The target is a bacterial transposase IS116/IS110/IS902 C-terminal domain-containing protein.

Target sequence: MQAMSDLVARRNQLLVMQTMEKNRLQILPKELVMTIKPILTVFKNQITKIENKIVALIESCPDYQAKNCILQSMKGIGKIASASIISNLPELGYMTKKQASALVGVAPMNRESGRYKGLRKIQGGRHQVRTVLYMAMMSAIQSNPVFKETYQRLVAAGKPKKVAIIACIRKMVVILNSMLRDGVMWEAPKATN

Starting minibinder: QSENGFLTERERIEMNLAEAILGFLKIEKIKYGDVTFEQLYDAFPIFPEDLVRDVWERFFKRR

The predicted pose of the binder on its target:
């Protein structure tokens, strides 16, 4: 759990560094663009190496392996989103539908209590969970027909993007919770309405 | 220095949020560097304003 959370965090740190370096392509003189390509290759290789370690951790633990298989069965949930869910939301699969739906409605935590570390850690973990769910949903909207269609329909109907994104996340979380609870793979709907 | 040896809890949240924002840019077909703070705040309302602003200023604001 801790080791996997650390690997995911490091991978995401490298991804941010890679993004910053790619952004420099837009502002560097043409003759200096060559200095960026080797750096991008190093980031790609190191990200891949960390991702392989994450997969190895999942495969070394039967519980992680079982959860990972179920989570990744939902199109748009890749190995990093799955690992992030396993490490940051271990209670998924054990929640009520109401609890699962409420994950995205939690208000920002109080910053005034510096000495209550237990509560602050739980509250910080909630923000990590929210980022993981948003990250997974952005991937799912791009690649899963159920979520792509839902998002596009709500936006076309004039809903604010925040309403559409949150609706999709709630749907995804409820479905993932049910799949993990029941030990079943995701099955794409046969008909759209 | 974080308890987990790499990043503080705040830094982990920021990196995950930045990745989610990259995904949002792809969905909306917004070019990197063209996204405004208001666009992100409107799409990411369940996060504190200061968190969204910090990430936007550090990683997405055009220089």

Every structure and binding outcome here was computed, and none was measured.

## Variant 1: F47Y

F47Y added a hydroxyl to a binder loop residue that rested against the target's R130, T131 and Y134. The predicted effect on binding was a loss. The variant could not be placed on the target with confidence, so no contacts explain the result, though the site may lack room for a polar tip. The starting design remained the incumbent, the best design so far.

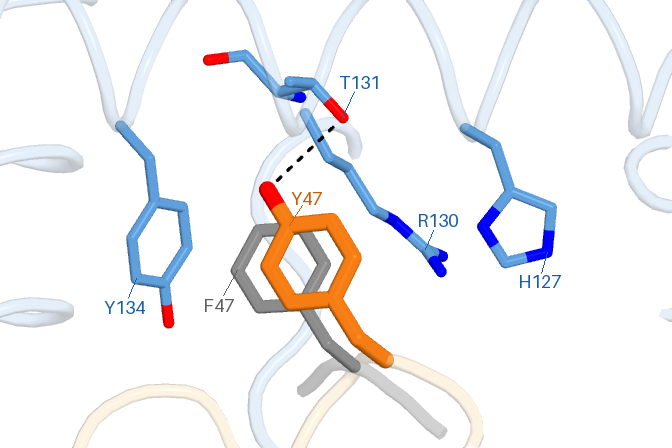
F47Y beside target H127, R130, T131 and Y134, with the old side chain in gray, the new one in orange and target residues in blue. Throughout, dashed lines are the polar contacts of just the one model drawn; only those that persist from model to model count as bonds in the text.

## Variant 2: P48N

Next door, binder P48 leaned on target H127. Engineered into the incumbent, P48N loosened predicted binding and was dropped. Again, no reliable bound structure emerged. Proline restricts the backbone, so asparagine may have relaxed the loop that presents binder I46 and F47 to the target.

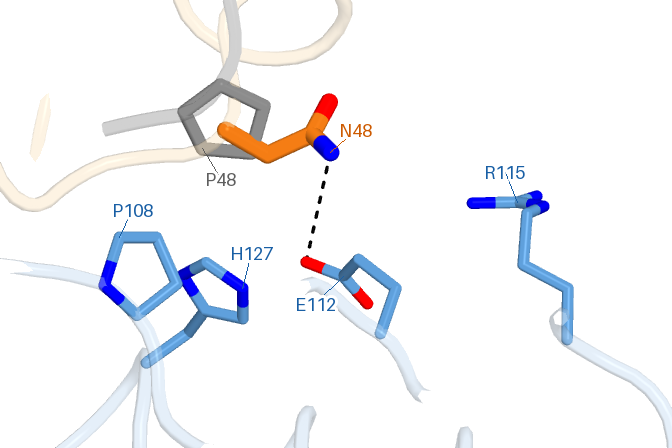
P48N with target P108, E112, R115 and H127.

## Variant 3: E19F

E19, in the binder's first helix, formed a salt bridge with target R11 and touched L15 and M135. With E19F in place, the binder was predicted to be a tighter partner, and it became the incumbent. Phenylalanine gave up the salt bridge, kept L15 and M135, and added target N12, while binder A18 reached target V16. This largely nonpolar patch probably suited a ring better than a carboxylate.

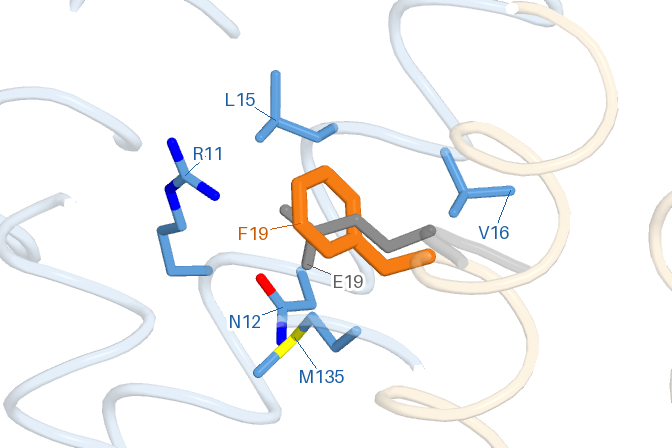
E19F among target R11, N12, L15, V16 and M135.

## Variant 4: M15Q

M15Q put an amide in place of a first-helix methionine that lay against target A9 and Q13. The prediction marked it as affinity-reducing, and methionine stayed. Glutamine still touched Q13 but lost A9. The two side chains are similar in length, which suggests that polarity was the problem beside alanine's methyl group.

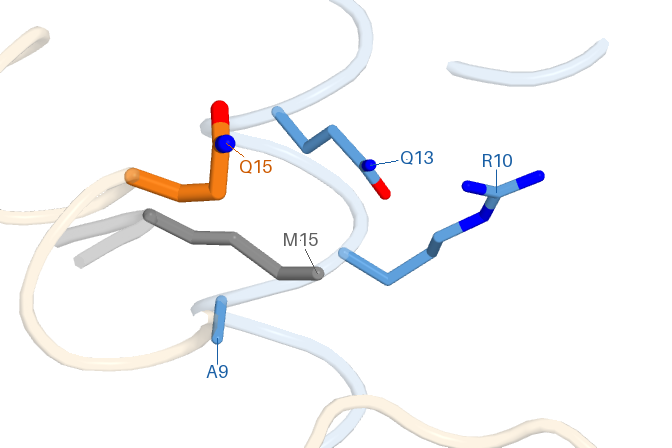
M15Q beside target A9, R10 and Q13.

## Variant 5: I27G

Binder I27, late in the first helix, nestled among target M138, I141, Q142 and Y151. For I27G, binding was expected to fall sharply, so isoleucine was kept. The variant had no dependable placement on the target. Removing the side chain probably emptied a hydrophobic pocket, and glycine's flexibility may also have weakened the helix.

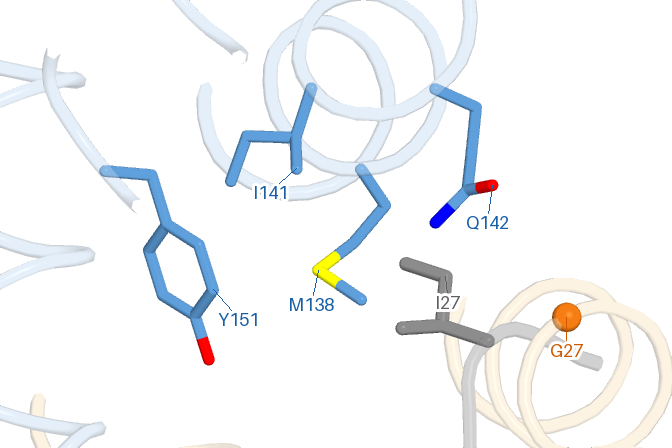
I27G among target M138, I141, Q142 and Y151.

## Variant 6: F59Y

F59Y added a hydroxyl to a ring in the binder's third helix that touched target V16. The computed verdict was a gain in binding, and the substitution joined E19F in the incumbent. Tyrosine kept V16 and both contacted and hydrogen-bonded to target Q13. Binder F19 now reached V16 too. A better fit against this target helix may explain the gain, without the hydrogen bond necessarily being responsible.

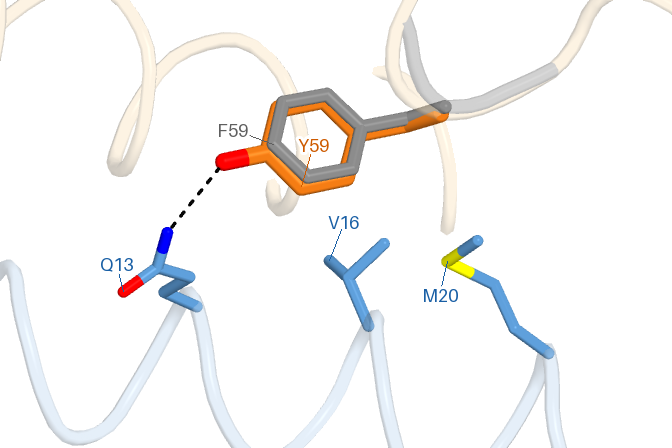
F59Y near target Q13, V16 and M20.

## Variant 7: E28I

In the first helix, binder E28 hydrogen-bonded to target Y151 and lay along K161, forming a salt bridge with it. Introducing E28I weakened modelled binding, and the incumbent stood. Isoleucine still touched K161 but could make neither polar interaction. Nonpolar contact alone apparently could not replace a carboxylate with well-placed partners.

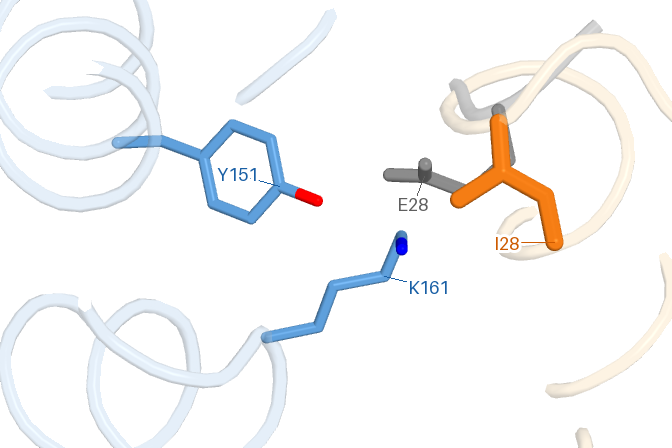
E28I beside target Y151 and K161.

## Variant 8: L7P

L7 sat in the loop before the binder's first helix, against target D6. With L7P, the target was predicted to find the binder a looser partner, so leucine stayed. Proline kept the D6 contact, while binder F19 lost touch with target V16. Those small changes do not clearly explain the loss; proline's constrained backbone may have suited this loop poorly.

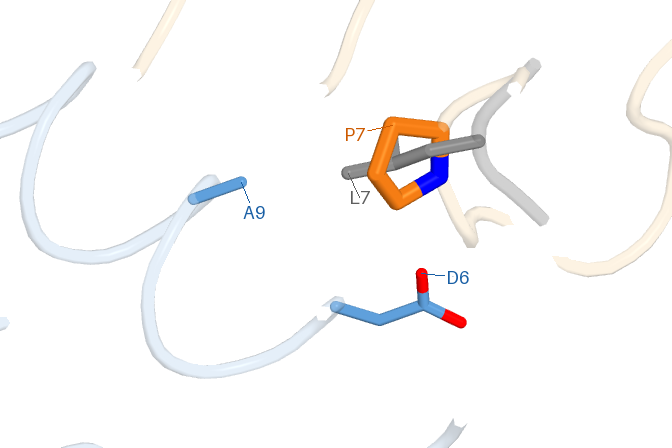
L7P next to target D6 and A9.

## Variant 9: A20L

A20L enlarged a first-helix residue whose methyl group was tucked against target Y134 and M135. The prediction classed it as strongly affinity-reducing, and it was discarded. No trustworthy bound arrangement was found. The likeliest reason is crowding, with a larger side chain keeping the helix from settling close to the target.

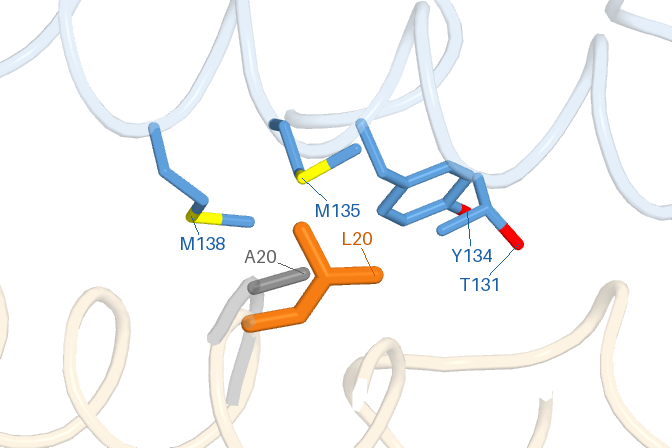
A20L facing target T131, Y134, M135 and M138.

## Variant 10: R12E

R12, early in the binder's first helix, touched target S5, A9 and Q128, with a salt bridge to D6 and a hydrogen bond to Q128. For R12E, binding was expected to drop steeply, and arginine was retained. The complex could no longer be modelled confidently. Reversing the charge probably turned attraction to D6 into repulsion, and the shorter glutamate would struggle to span the same partners.

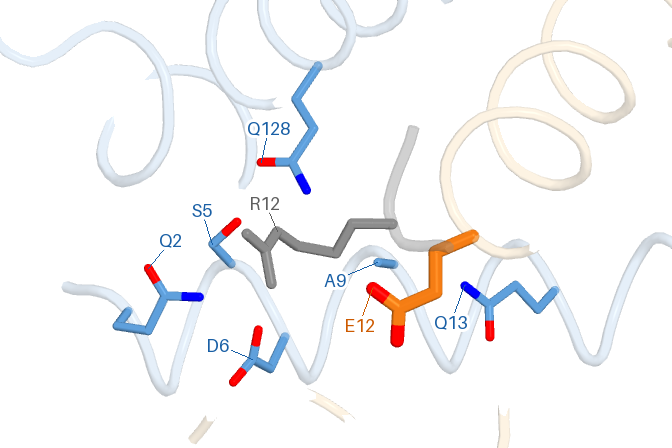
R12E with target Q2, S5, D6, A9, Q13 and Q128.

## Variant 11: F19Y

F19Y revisited the binder ring that now lay against target N12, L15, V16 and M135. The computed call was essentially no change in binding, so F19 stayed. Tyrosine preserved those contacts and added a hydrogen bond to target R11. The ring seems to have done the useful work, with the new bond perhaps only repaying the cost of taking the hydroxyl out of water.

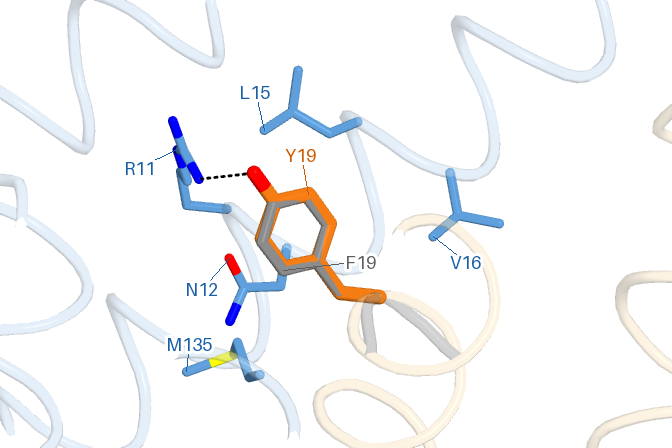
F19Y among target R11, N12, L15, V16 and M135.

## Variant 12: P45G

P45, in the loop after the binder's second helix, rested on target K162. Built into the incumbent, P45G tightened predicted binding and was carried forward with E19F and F59Y. Glycine itself only grazed K162, but binder D42 gained a backbone-to-backbone hydrogen bond with that residue, and binder I46 reached target I166. Farther away, binder L7 gained a backbone hydrogen bond to target D6, and F19 lost target V16. The added flexibility probably let the residues around glycine settle more closely.

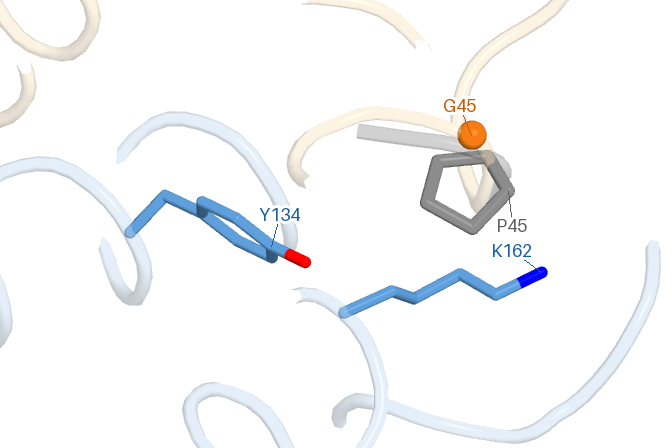
P45G near target Y134 and K162.

## Variant 13: I13L

I13, in the binder's first helix, contacted target G124, H127 and Q128. Carrying I13L, the binder was predicted to be about as tight a partner as before, and the incumbent was kept. Leucine held H127 and Q128 but lost G124, while binder N16 picked up target M135. The exact branching of this side chain seemed to matter little.

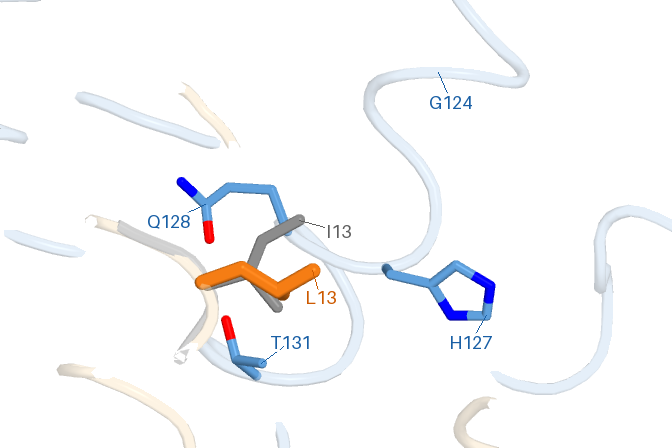
I13L beside target G124, H127, Q128 and T131.

## Variant 14: Y59L

Y59L removed the third-helix ring that touched target Q13 and V16 and hydrogen-bonded to Q13. It came out as roughly affinity-neutral in the prediction, and tyrosine stayed. Leucine met target M20 instead. Elsewhere, binder D42 gained a hydrogen bond to the backbone of target K161, and binder L7 lost its bond to target D6. The Q13 hydrogen bond was evidently dispensable, perhaps because the new contacts compensated.

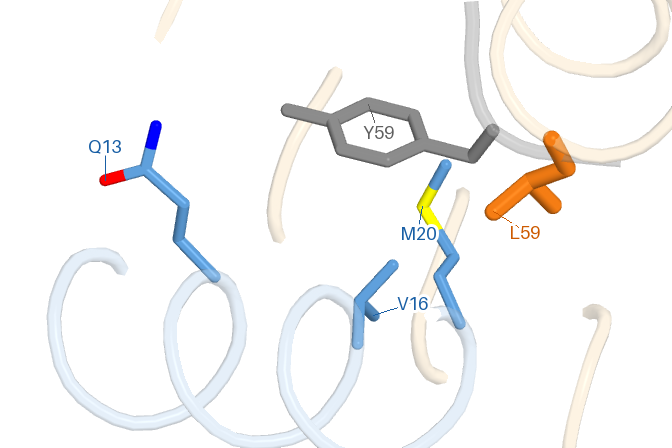
Y59L near target Q13, V16 and M20.

## Variant 15: L17I

Binder L17, in the first helix, only brushed target T131. For L17I, binding was expected to hold about level, and the substitution was not adopted. Isoleucine made fuller contact with T131, and binder N16 reached target T131 and M135, but the hydrogen bond from binder L7 to target D6 disappeared. These small changes may have cancelled out.

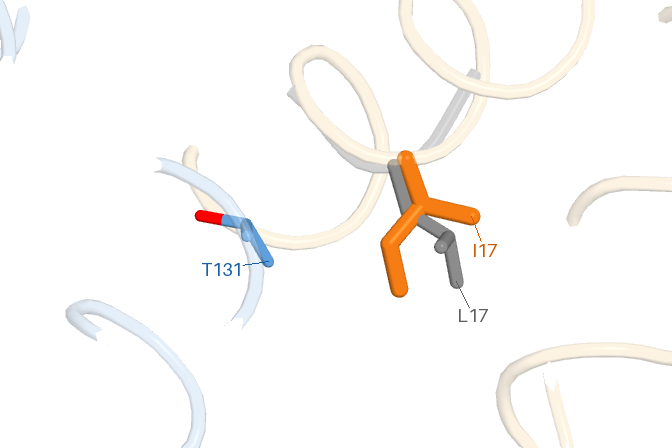
L17I next to target T131.

## Variant 16: K26N

K26N shortened and neutralized a first-helix side chain that lay against target Q142. The predicted result was no real change in binding, leaving the incumbent in place. Asparagine scarcely reached Q142, which suggests that neither that contact nor the lysine's charge contributed much.

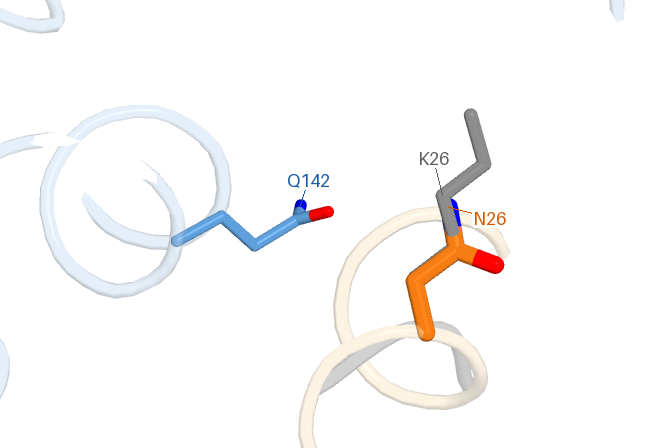
K26N beside target Q142.

## Variant 17: A20M

A20M returned to the binder alanine facing target Y134 and M135, this time with a long, unbranched side chain. The substitution loosened modelled binding and was rejected. Methionine touched both residues and added target T131, but the binder shifted. Despite some new contacts elsewhere, binder L7 came away from target D6, and binder E9 lost its hydrogen bond to the backbone of target G125. Methionine's flexibility may have made it less damaging than leucine, yet both appeared too large.

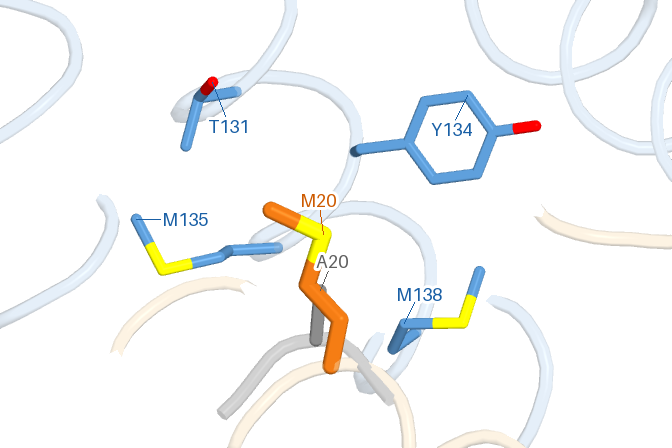
A20M facing target T131, Y134, M135 and M138.

## Variant 18: I13V

I13V trimmed a carbon from the binder isoleucine that touched target G124, H127 and Q128. The target was predicted to find this variant an essentially unchanged partner, so isoleucine remained. Like leucine, valine kept H127 and Q128 and lost G124, suggesting that reaching G124 from here was optional.

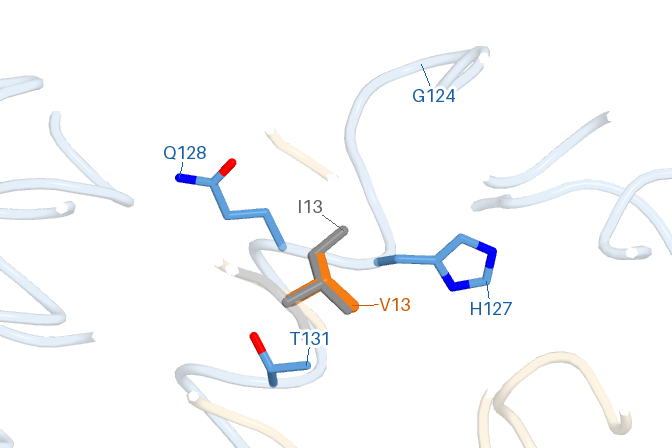
I13V beside target G124, H127, Q128 and T131.

## The final design

The best design overall combined E19F, P45G and F59Y. It ranked far above the start in predicted binding, and its interface was modelled with confidence.

Final sequence: QSENGFLTERERIEMNLAFAILGFLKIEKIKYGDVTFEQLYDAFGIFPEDLVRDVWERYFKRR

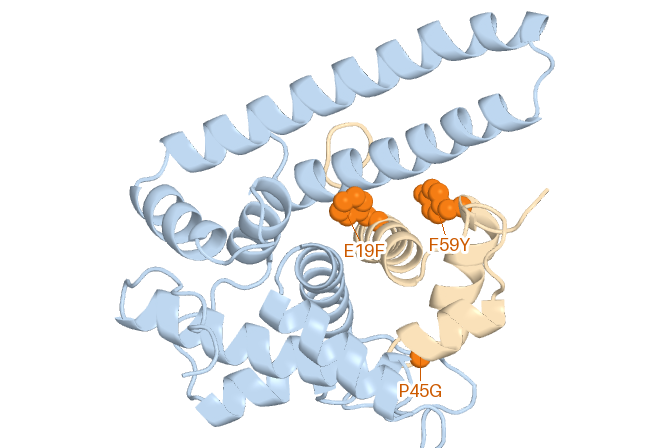
The final complex, with the target in pale blue, the binder in pale orange and the substitutions E19F, P45G and F59Y as orange spheres.

## What this target wants

The predictions favored a closely seated first helix with nonpolar side chains matched to the available space. That meant an aromatic ring, phenylalanine or tyrosine, at binder position 19 against target L15 and M135, and isoleucine at 27 among target M138, I141 and Y151. Methionine was preferred to glutamine at binder position 15, while position 20 did best as a small alanine against target Y134 and M135. Charge was favored where it had both a salt bridge and a hydrogen bond: binder R12 with target D6 and Q128, and binder E28 with target K161 and Y151.

Beyond that helix, the binder loop carrying I46 and F47 covered target R130 and Y134, and it fared best with glycine at 45, phenylalanine at 47 and proline at 48. At binder position 59, tyrosine beat phenylalanine, and leucine did about as well as tyrosine. Positions 13, 17 and 26 tolerated the substitutions tried.

Above all, the predictions argued against adding bulk at binder position 20, removing the side chain at 27 or reversing the charge at 12. They also disfavored isoleucine at 28 and proline at 7. An added contact or hydrogen bond did not by itself promise tighter predicted binding, so each substitution is best judged by how the whole interface settles around it.